# Fitting a nanobody to a helix on PhnB

The target is PhnB, a putative glyoxalase superfamily protein from Actinocorallia. The site centers on an alanine-rich helix and the loop that follows it, with charged side chains around the edges.

Target sequence: MSKPSIYPVVPYRDVAGAIAFLCEALGFAPHLVVKDPAGRVQHAELALDDGAGGLVMPIESADPAPMWLIVRVADLDGHHARAVAAGARVLHEPRATGYGGRDYTVVDPAGHHWTVSTYDPYAPVS

Starting nanobody: QVQLVESGGGLVQAGGSLRLSCAASGRSLSDFVVGWFRQAPGKERDIVAAIVISSGSTYYADSVKGRFTISRDNAKNTVYLQMNSLKPEDTAVYYCNAVLSRSTSGLRESSWGQGTQVTVSS

Co-folded model of the target and the binder:
């Protein structure tokens, strides 16, 4: 399988807190986290355990601009239960979309939107 | 406001079983997601399992899949965690929480219990 060509850089004022939230609430796992001697995060790569190799890269920013990302998961209802239990702000419950699949949307503590979806853009059009 | 009380913790030998209870009062859990979390000494608190009360949809952490089962009894306003095939690494304080699954203003009601100790000896 080819590896992804796009790796989003997602800005946060509090990168350490963002990594904790993304991992606990949204199911990301650290692929690489590099810290300086004072313990500040210098570089981070978070993966979803979906087998496709996608990563996101949280980065420190004093004035983060809002982003909207779509991530694909196999078990949408389980992902949603985890996110809510971990305190994520959910804008809407899992629902069918007009273009296939189901989704729900989370707003993270920095104001970024994460649409979690079963939609596969590479699936054959029928 | 919902108030939560955990019970069912204790000391058990490896391979044994325990059932934890999260009993709610003050408000029905019908609009909530209930989660079980655990925290071992010196470690971050981790999610173990969760259930959407209205739909019955569940989540399990990989470390407990096949061994733990979360369930609900709506008549008793209680959520359970059945823990089978317990291992020493399951030793932790277990907490339940309840988080309102729907928010119209970004405000979300949530509550935590005080925790119950589970100790698994080898």
């Amino acid at each position: 399988m080819s590896k992804p060509s796009i790796y989003p850089v997602v800005p946060y004022r509090d990168v350490a807190g963002a990594i904790a939230f993304l991992c606990e609430a949204l199911g990301f796992a650290p692929h690489l986290v590099v810290k300086d001697p004072a313990g500040r995060v210098q570089h981070a790569e978070l993966a979803l355990d979906d087998g496709a190799g996608g990563l996101v890269m949280p980065i420190e920013s004093a004035d983060p601009a809002p982003m909207w990302l779509i991530v694909r998961v196999a078990d949408l209802d389980g992902h949603h239960a985890r996110a809510v239990a971990a305190g994520a702000r959910v804008l809407h419950e899992p629902r069918a979309t007009g273009y296939g699949g189901r989704d729900y949307t989370v707003v993270d503590p920095a104001g970024h939107h994460w649409t979690v979806s079963t939609y596969d853009p590479y699936a054959p059009v029928s | 406001q919902v108030q939560l009380v955990e019970s069912g913790g204790g000391l058990v030998q490896a391979g044994g079983s325990l059932r934890l209870s999260c009993a709610a009062s003050g408000r029905s859990l019908s609009d909530f997601v209930v989660g079980w979390f655990r925290q071992a000494p010196g470690k971050e608190r981790d999610i173990v399992a969760a259930i959407v009360i209205s739909s019955g949809s569940t989540y399990y952490a990989d470390s407990v899949k096949g061994r733990f089962t979360i369930s609900r009894d709506n008549a008793k306003n209680t959520v359970y965690l059945q823990m089978n095939s317990l291992k020493p690494e399951d030793t932790a304080v277990y907490y339940c929480n309840a988080v309102l699954s729907r928010s119209t203003s970004g405000l979300r009601e949530s509550s935590w219990g005080q925790g119950t100790q589970v100790t698994v000896s080898s």

Numbering runs sequentially along each chain and follows no antibody scheme. All structures and binding effects here are computed, not measured.

At the start, the binder's V33, F37, A50, V52 and V99 cover the target's A81, V84 and A85, while its I47 and Y59 lean against the target's R82. The binder's N97 and R108 hydrogen-bond to the target backbone. Each step changes the template, meaning the best design so far, and is judged against it. Changes always refer to binder residues.

## CDR3 and the helix face

The first step is R102H, in CDR3. In terms of predicted binding, it is neither a gain nor a loss. Arginine only grazes the target's E93, and histidine does the same. Giving up a positive charge near a glutamate may cost little because the two are hardly engaged. The template keeps R102.

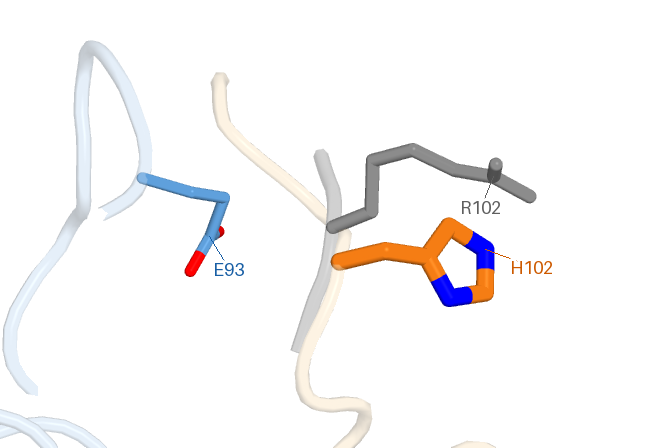
R102H beside the target's E93, with the old side chain in gray, the new one in orange and target residues in blue. In every panel, a dashed line is a polar contact in that particular model; the text follows the consensus of the predictions, so the two can differ.

Next comes V33T+V99G, in CDR1 and CDR3. The modeled complex suggests that this pair greatly loosens binding, and no reliable binding position emerges. Both valines rest on the target's V84 and A85, with V33 also reaching A81. Threonine keeps valine's branched shape but adds a hydroxyl, while glycine removes the side chain altogether. Lost nonpolar cover is a plausible cause, though this step cannot separate the two changes.

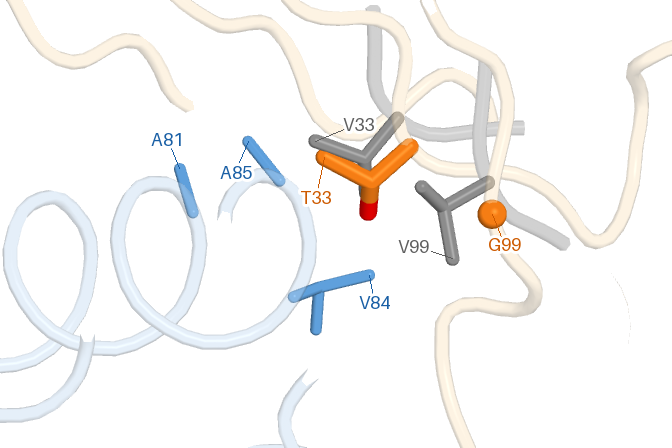
V33T+V99G with the target's A81, V84 and A85.

L100T+S101G+R102T+G106P, all in CDR3, is predicted to be unfavorable for binding. Positions 100 to 102 keep their faint contacts with the target's V84 and E93. Position 106 loses its light touch on the target's R89, while the binder's S103 settles against V90 and L91. Glycine and proline alter backbone flexibility, so the loop may shift, but the contacts do not explain the loss.

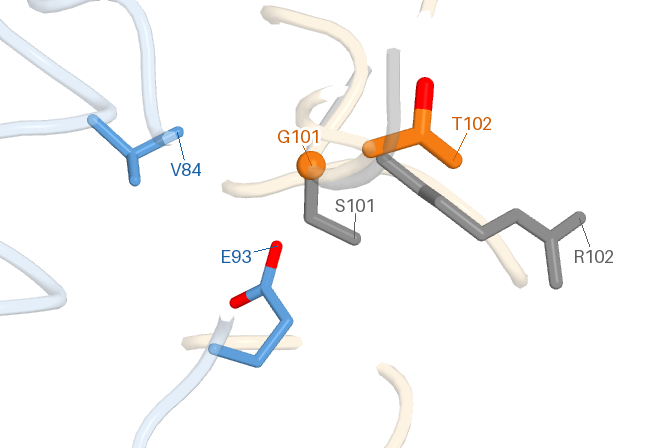
S101G and R102T near the target's V84 and E93.

With A50Q+S57T+Y59E+R108K in place, the binder is predicted to bind far more loosely, and it cannot be placed with confidence. In CDR2, A50 lies against the target's A81, S57 skims D77 and A81, and Y59 contacts G78 and R82. Glutamine may be too large for the first spot, and glutamate gives up the ring even though its charge complements R82. Lysine may also fail to reproduce R108's hydrogen bond to the target's G87.

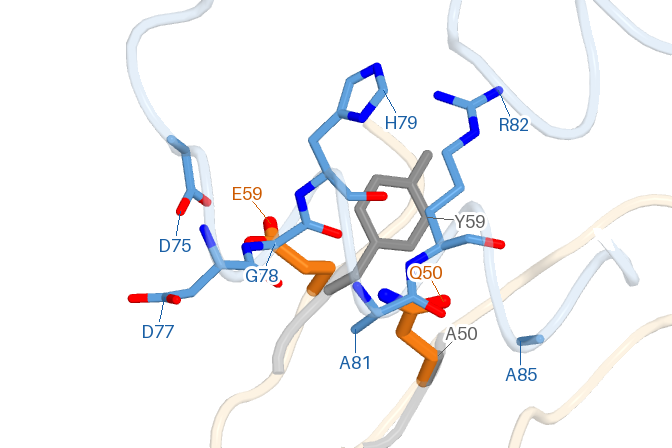
A50Q and Y59E laid onto the template's pose, near the target's D77, G78, A81 and R82.

If you make A50M+V99Y, predicted binding drops sharply and no convincing complex forms. The original small side chains sit directly on the target helix, A50 at A81 and V99 at V84 and A85. An alanine-rich surface offers little depth for a methionine or tyrosine, so either could hold the binder away. The starting design remains the template.

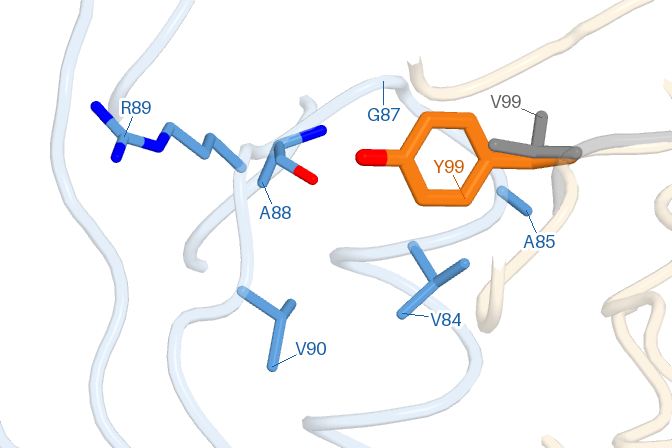
V99Y laid onto the template's pose, beside the target's V84, A85 and the loop from G87 to V90.

## The loop after the helix and the CDR2 flank

R108N is a single change in CDR3. For predicted binding, it is an improvement over the template. Arginine lies against the target's G87 and hydrogen-bonds to its backbone, whereas asparagine bonds to the backbone of both G87 and A88. A short amide may suit this exposed backbone better than a long, flexible, charged side chain. The R108N variant becomes the template.

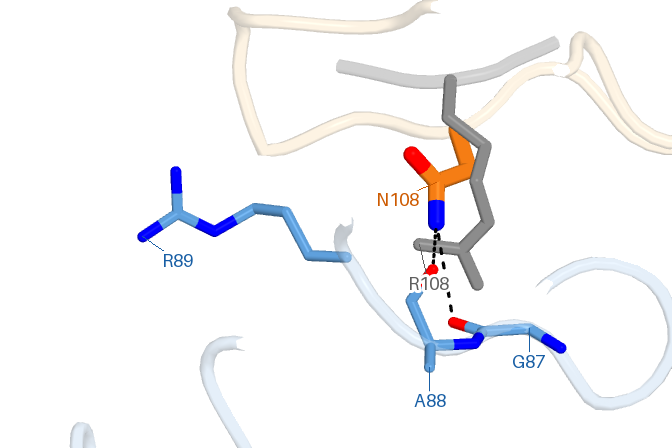
R108N beside the target's G87, A88 and R89.

Y59F+N97D pairs a CDR2 change with one in CDR3. The model suggests that it weakens binding severely. Phenylalanine still rests on the target's G78 and R82 but lacks tyrosine's hydrogen bond to R82. Aspartate loses N97's hydrogen bond to the A85 backbone and hardly reaches that residue. Unlike asparagine, a charged aspartate cannot donate to a backbone carbonyl, and the exposed carbonyls at a helix's C-terminal end tend to disfavor negative charge.

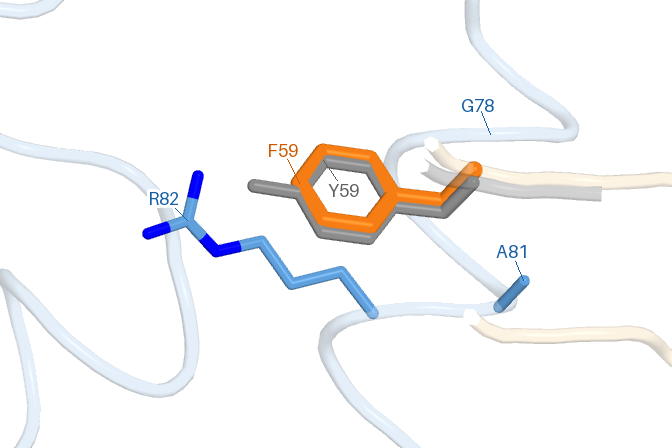
Y59F with the target's G78, A81 and R82.

V33P+A50L+S57Y+N97R is predicted to be highly unfavorable, leaving no dependable binding arrangement. Leucine and tyrosine add bulk where A50 and S57 approach the target's A81. Proline constrains the backbone where V33 covers the helix, and arginine is much longer than the asparagine that bonds to A85. Any of these could spoil the fit.

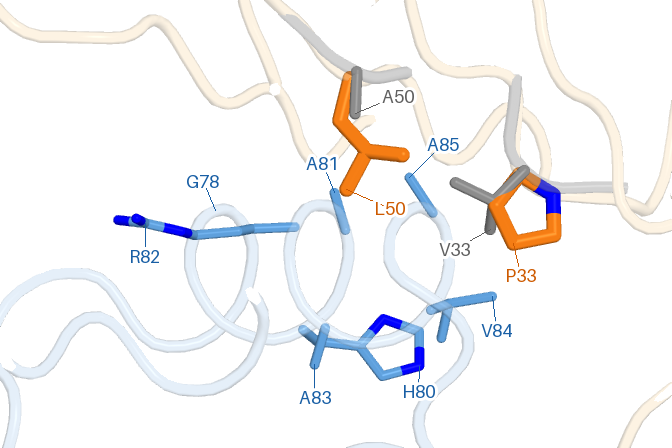
A50L and V33P laid onto the template's pose, along the target helix around A81, V84 and A85.

Carrying V52Y+S101H+S103L+N108H, the binder is expected to hold the target much more loosely, and its position becomes uncertain. V52 in CDR2 sits against the target's A81, where a tyrosine may not fit. The two serines have only glancing contacts, S101 with V84 and E93, and S103 with V90. Histidine also replaces the amide that bonds to G87 and A88, so crowding and lost hydrogen bonds are both candidates.

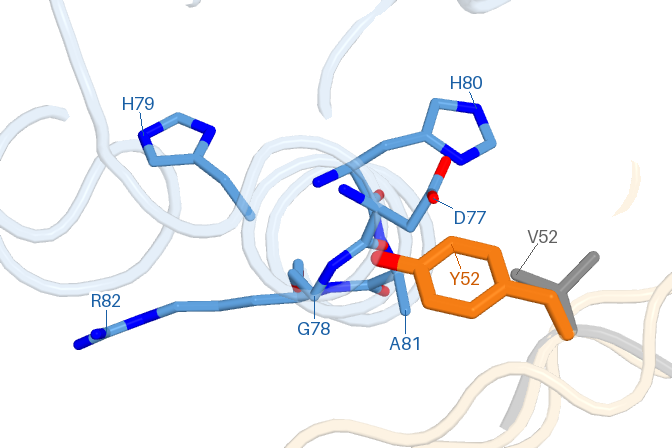
V52Y laid onto the template's pose, beside the target helix from D77 to R82.

Make S57D+T58I+Y59H+G106L, and computed binding falls steeply, with no settled placement on the target. S57 lies near the target's D77, which could repel an aspartate. T58 only brushes D75 and G78, but histidine at 59 alters a substantial contact with G78 and R82. G106 has no lasting target contact, so leucine there might act through the shape of CDR3. The template stays as it is.

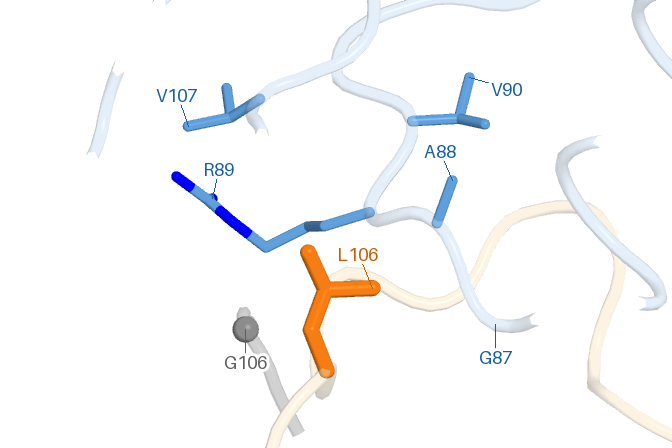
G106L laid onto the template's pose, near the target's G87 to V90 and V107.

## CDR3 and the edge near E93

In terms of predicted binding, V33M+R102E+G106Y+N108S is a long way backward from the template, and the model offers no trustworthy complex. Methionine lengthens a side chain already in contact with the target's A81, V84 and A85. Glutamate at 102 brings a like charge near E93. Tyrosine fills out a flexible glycine position, and serine may be too short for N108's bonds to G87 and A88.

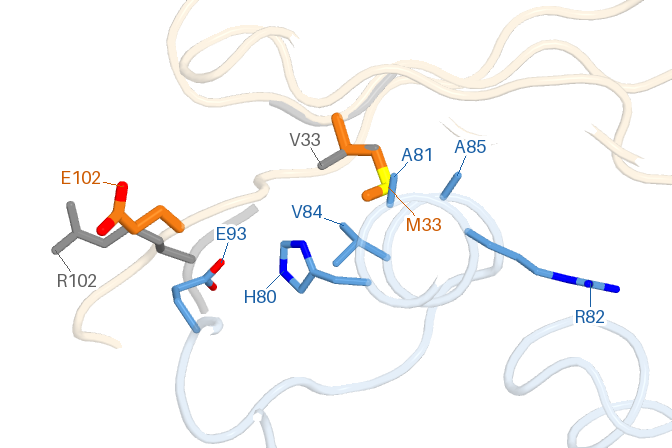
V33M and R102E laid onto the template's pose, with the target's A81, V84, A85 and E93.

For V34I+V52I+G106P+N108R, the modeled complex points to much looser binding. Position 34 in CDR1 stays clear of the target, I52 keeps the contact with A81, and P106 gains one with R89. The restored arginine trades the backbone bonds to G87 and A88 for contact with V84 and V90 and a salt bridge to E93. Undoing R108N may contribute, but these contacts do not account for so large a loss. A new salt bridge does not guarantee a better design.

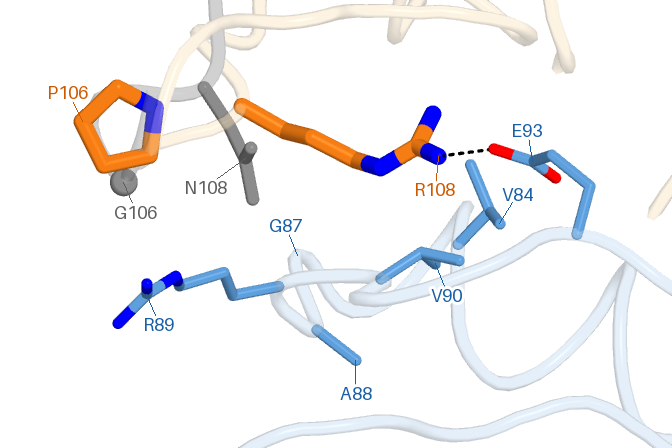
N108R and G106P with the target's V84, G87 to V90 and E93.

## The end of the helix

T58R+N97Y is computed to be strongly unfavorable for binding, and the nanobody finds no well-defined position. T58 is peripheral, just skirting the target's D75 and G78, whereas N97 bonds directly to the A85 backbone. Tyrosine's hydroxyl lies much farther out than asparagine's amide, so it may overshoot. The arginine's share of the loss is unknown.

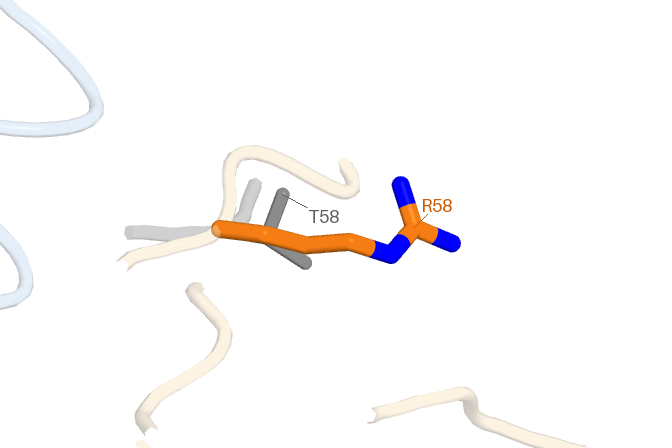
T58R, with no target residue close enough to be drawn.

With Y59F+N97H, the binder is predicted to bind more tightly. F59 again keeps the contacts with the target's G78 and R82 without the hydrogen bond, while H97 preserves the bond to the A85 backbone. This variant differs from Y59F+N97D only at position 97, so histidine is clearly preferred to aspartate, probably because its ring can donate a hydrogen bond. Whether Y59F itself helps remains open. Both changes enter the template.

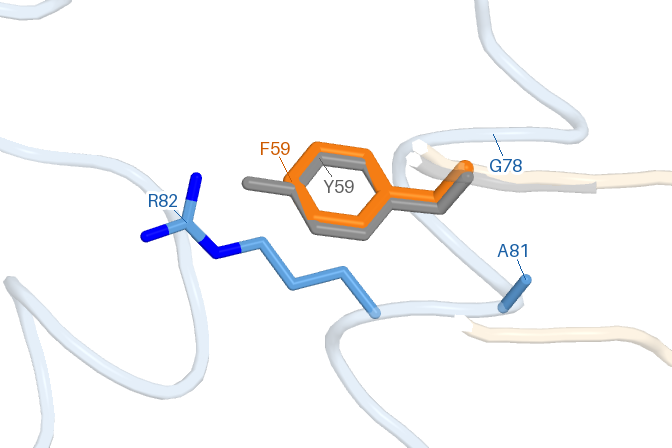
Y59F against the target's G78, A81 and R82.

If you make H97Y+G106Y, expected binding goes far down, and no credible complex is found. H97 supplies the bond to the target's A85, while G106 has only fleeting contact with R89. Each tyrosine has appeared in an earlier poor variant, but never alone. Position 97 may need a compact donor, and position 106 may need glycine's flexibility. Neither change is kept.

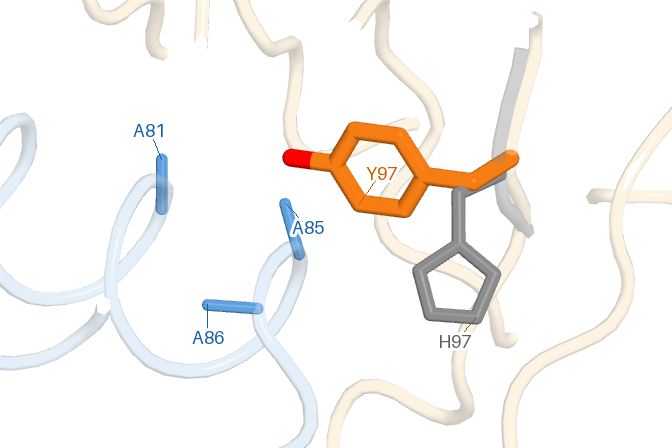
H97Y laid onto the template's pose, near the target's A81, A85 and A86.

As for V33T+L100P+S101T+N108G, its predicted binding is an improvement over the template. T33 retains valine's contacts with the target's A81, V84 and A85, and P100 grazes V84 as leucine did. T101 now rests firmly against E93, and the framework's F37 gains contact with A86. Glycine at 108 leaves the target, but N108's contacts with G87 and A88 are already faint in this template.

CDR3 may be seating differently, though no single change can take the credit. Threonine's fit at 33 also hints that V99G was the costly half of V33T+V99G, albeit in a different background. All four changes are kept.

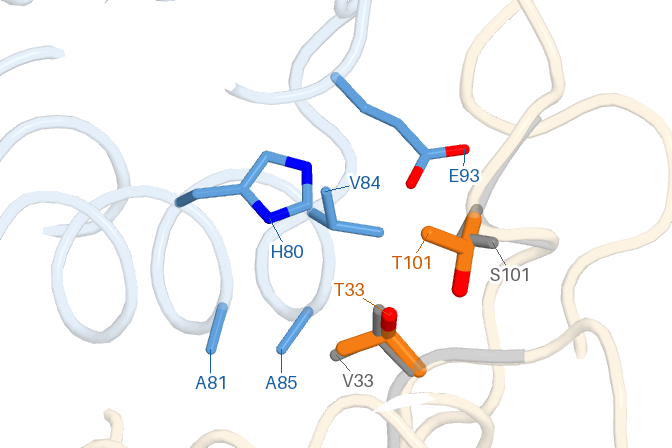
V33T and S101T with the target's A81, V84, A85 and E93.

## The whole interface

This last variant is the best overall. It carries V33T+Y59F+N97H+L100P+S101T+R108G and is predicted to bind far better than the start, with a confidently modeled interface.

Final nanobody: QVQLVESGGGLVQAGGSLRLSCAASGRSLSDFTVGWFRQAPGKERDIVAAIVISSGSTFYADSVKGRFTISRDNAKNTVYLQMNSLKPEDTAVYYCHAVPTRSTSGLGESSWGQGTQVTVSS

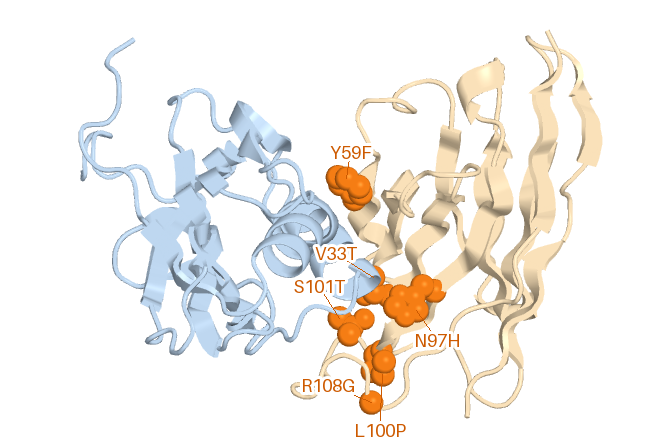
The final complex, with the target in pale blue, the binder in pale orange and side chains that differ from the start as orange spheres.

The predictions favor compact side chains over the target's A81, V84 and A85: valine or threonine at binder position 33, alanine at 50, and valine at 52 and 99. The framework's F37 and I47 extend this cover, and a phenylalanine or tyrosine at 59 lies against G78 and R82. Position 97 suits a modestly sized hydrogen-bond donor for the A85 backbone, with histidine in the best design.

At the rim, that design sets T101 against the target's E93 and L107 against G87, and forms salt bridges from R102 to E93 and from R45 to E24. Position 108 does not appear to need arginine: asparagine improves on it in the model, and the best design has glycine.

The predictions argue against aspartate at 97. More tentatively, since these changes came in groups, they disfavor extra bulk at 33, 50, 52 and 99, arginine or tyrosine at 97, replacing the glycine at 99's fellow CDR3 position 106, stripping the side chain from 99, and placing acidic residues beside the target's D77 or E93.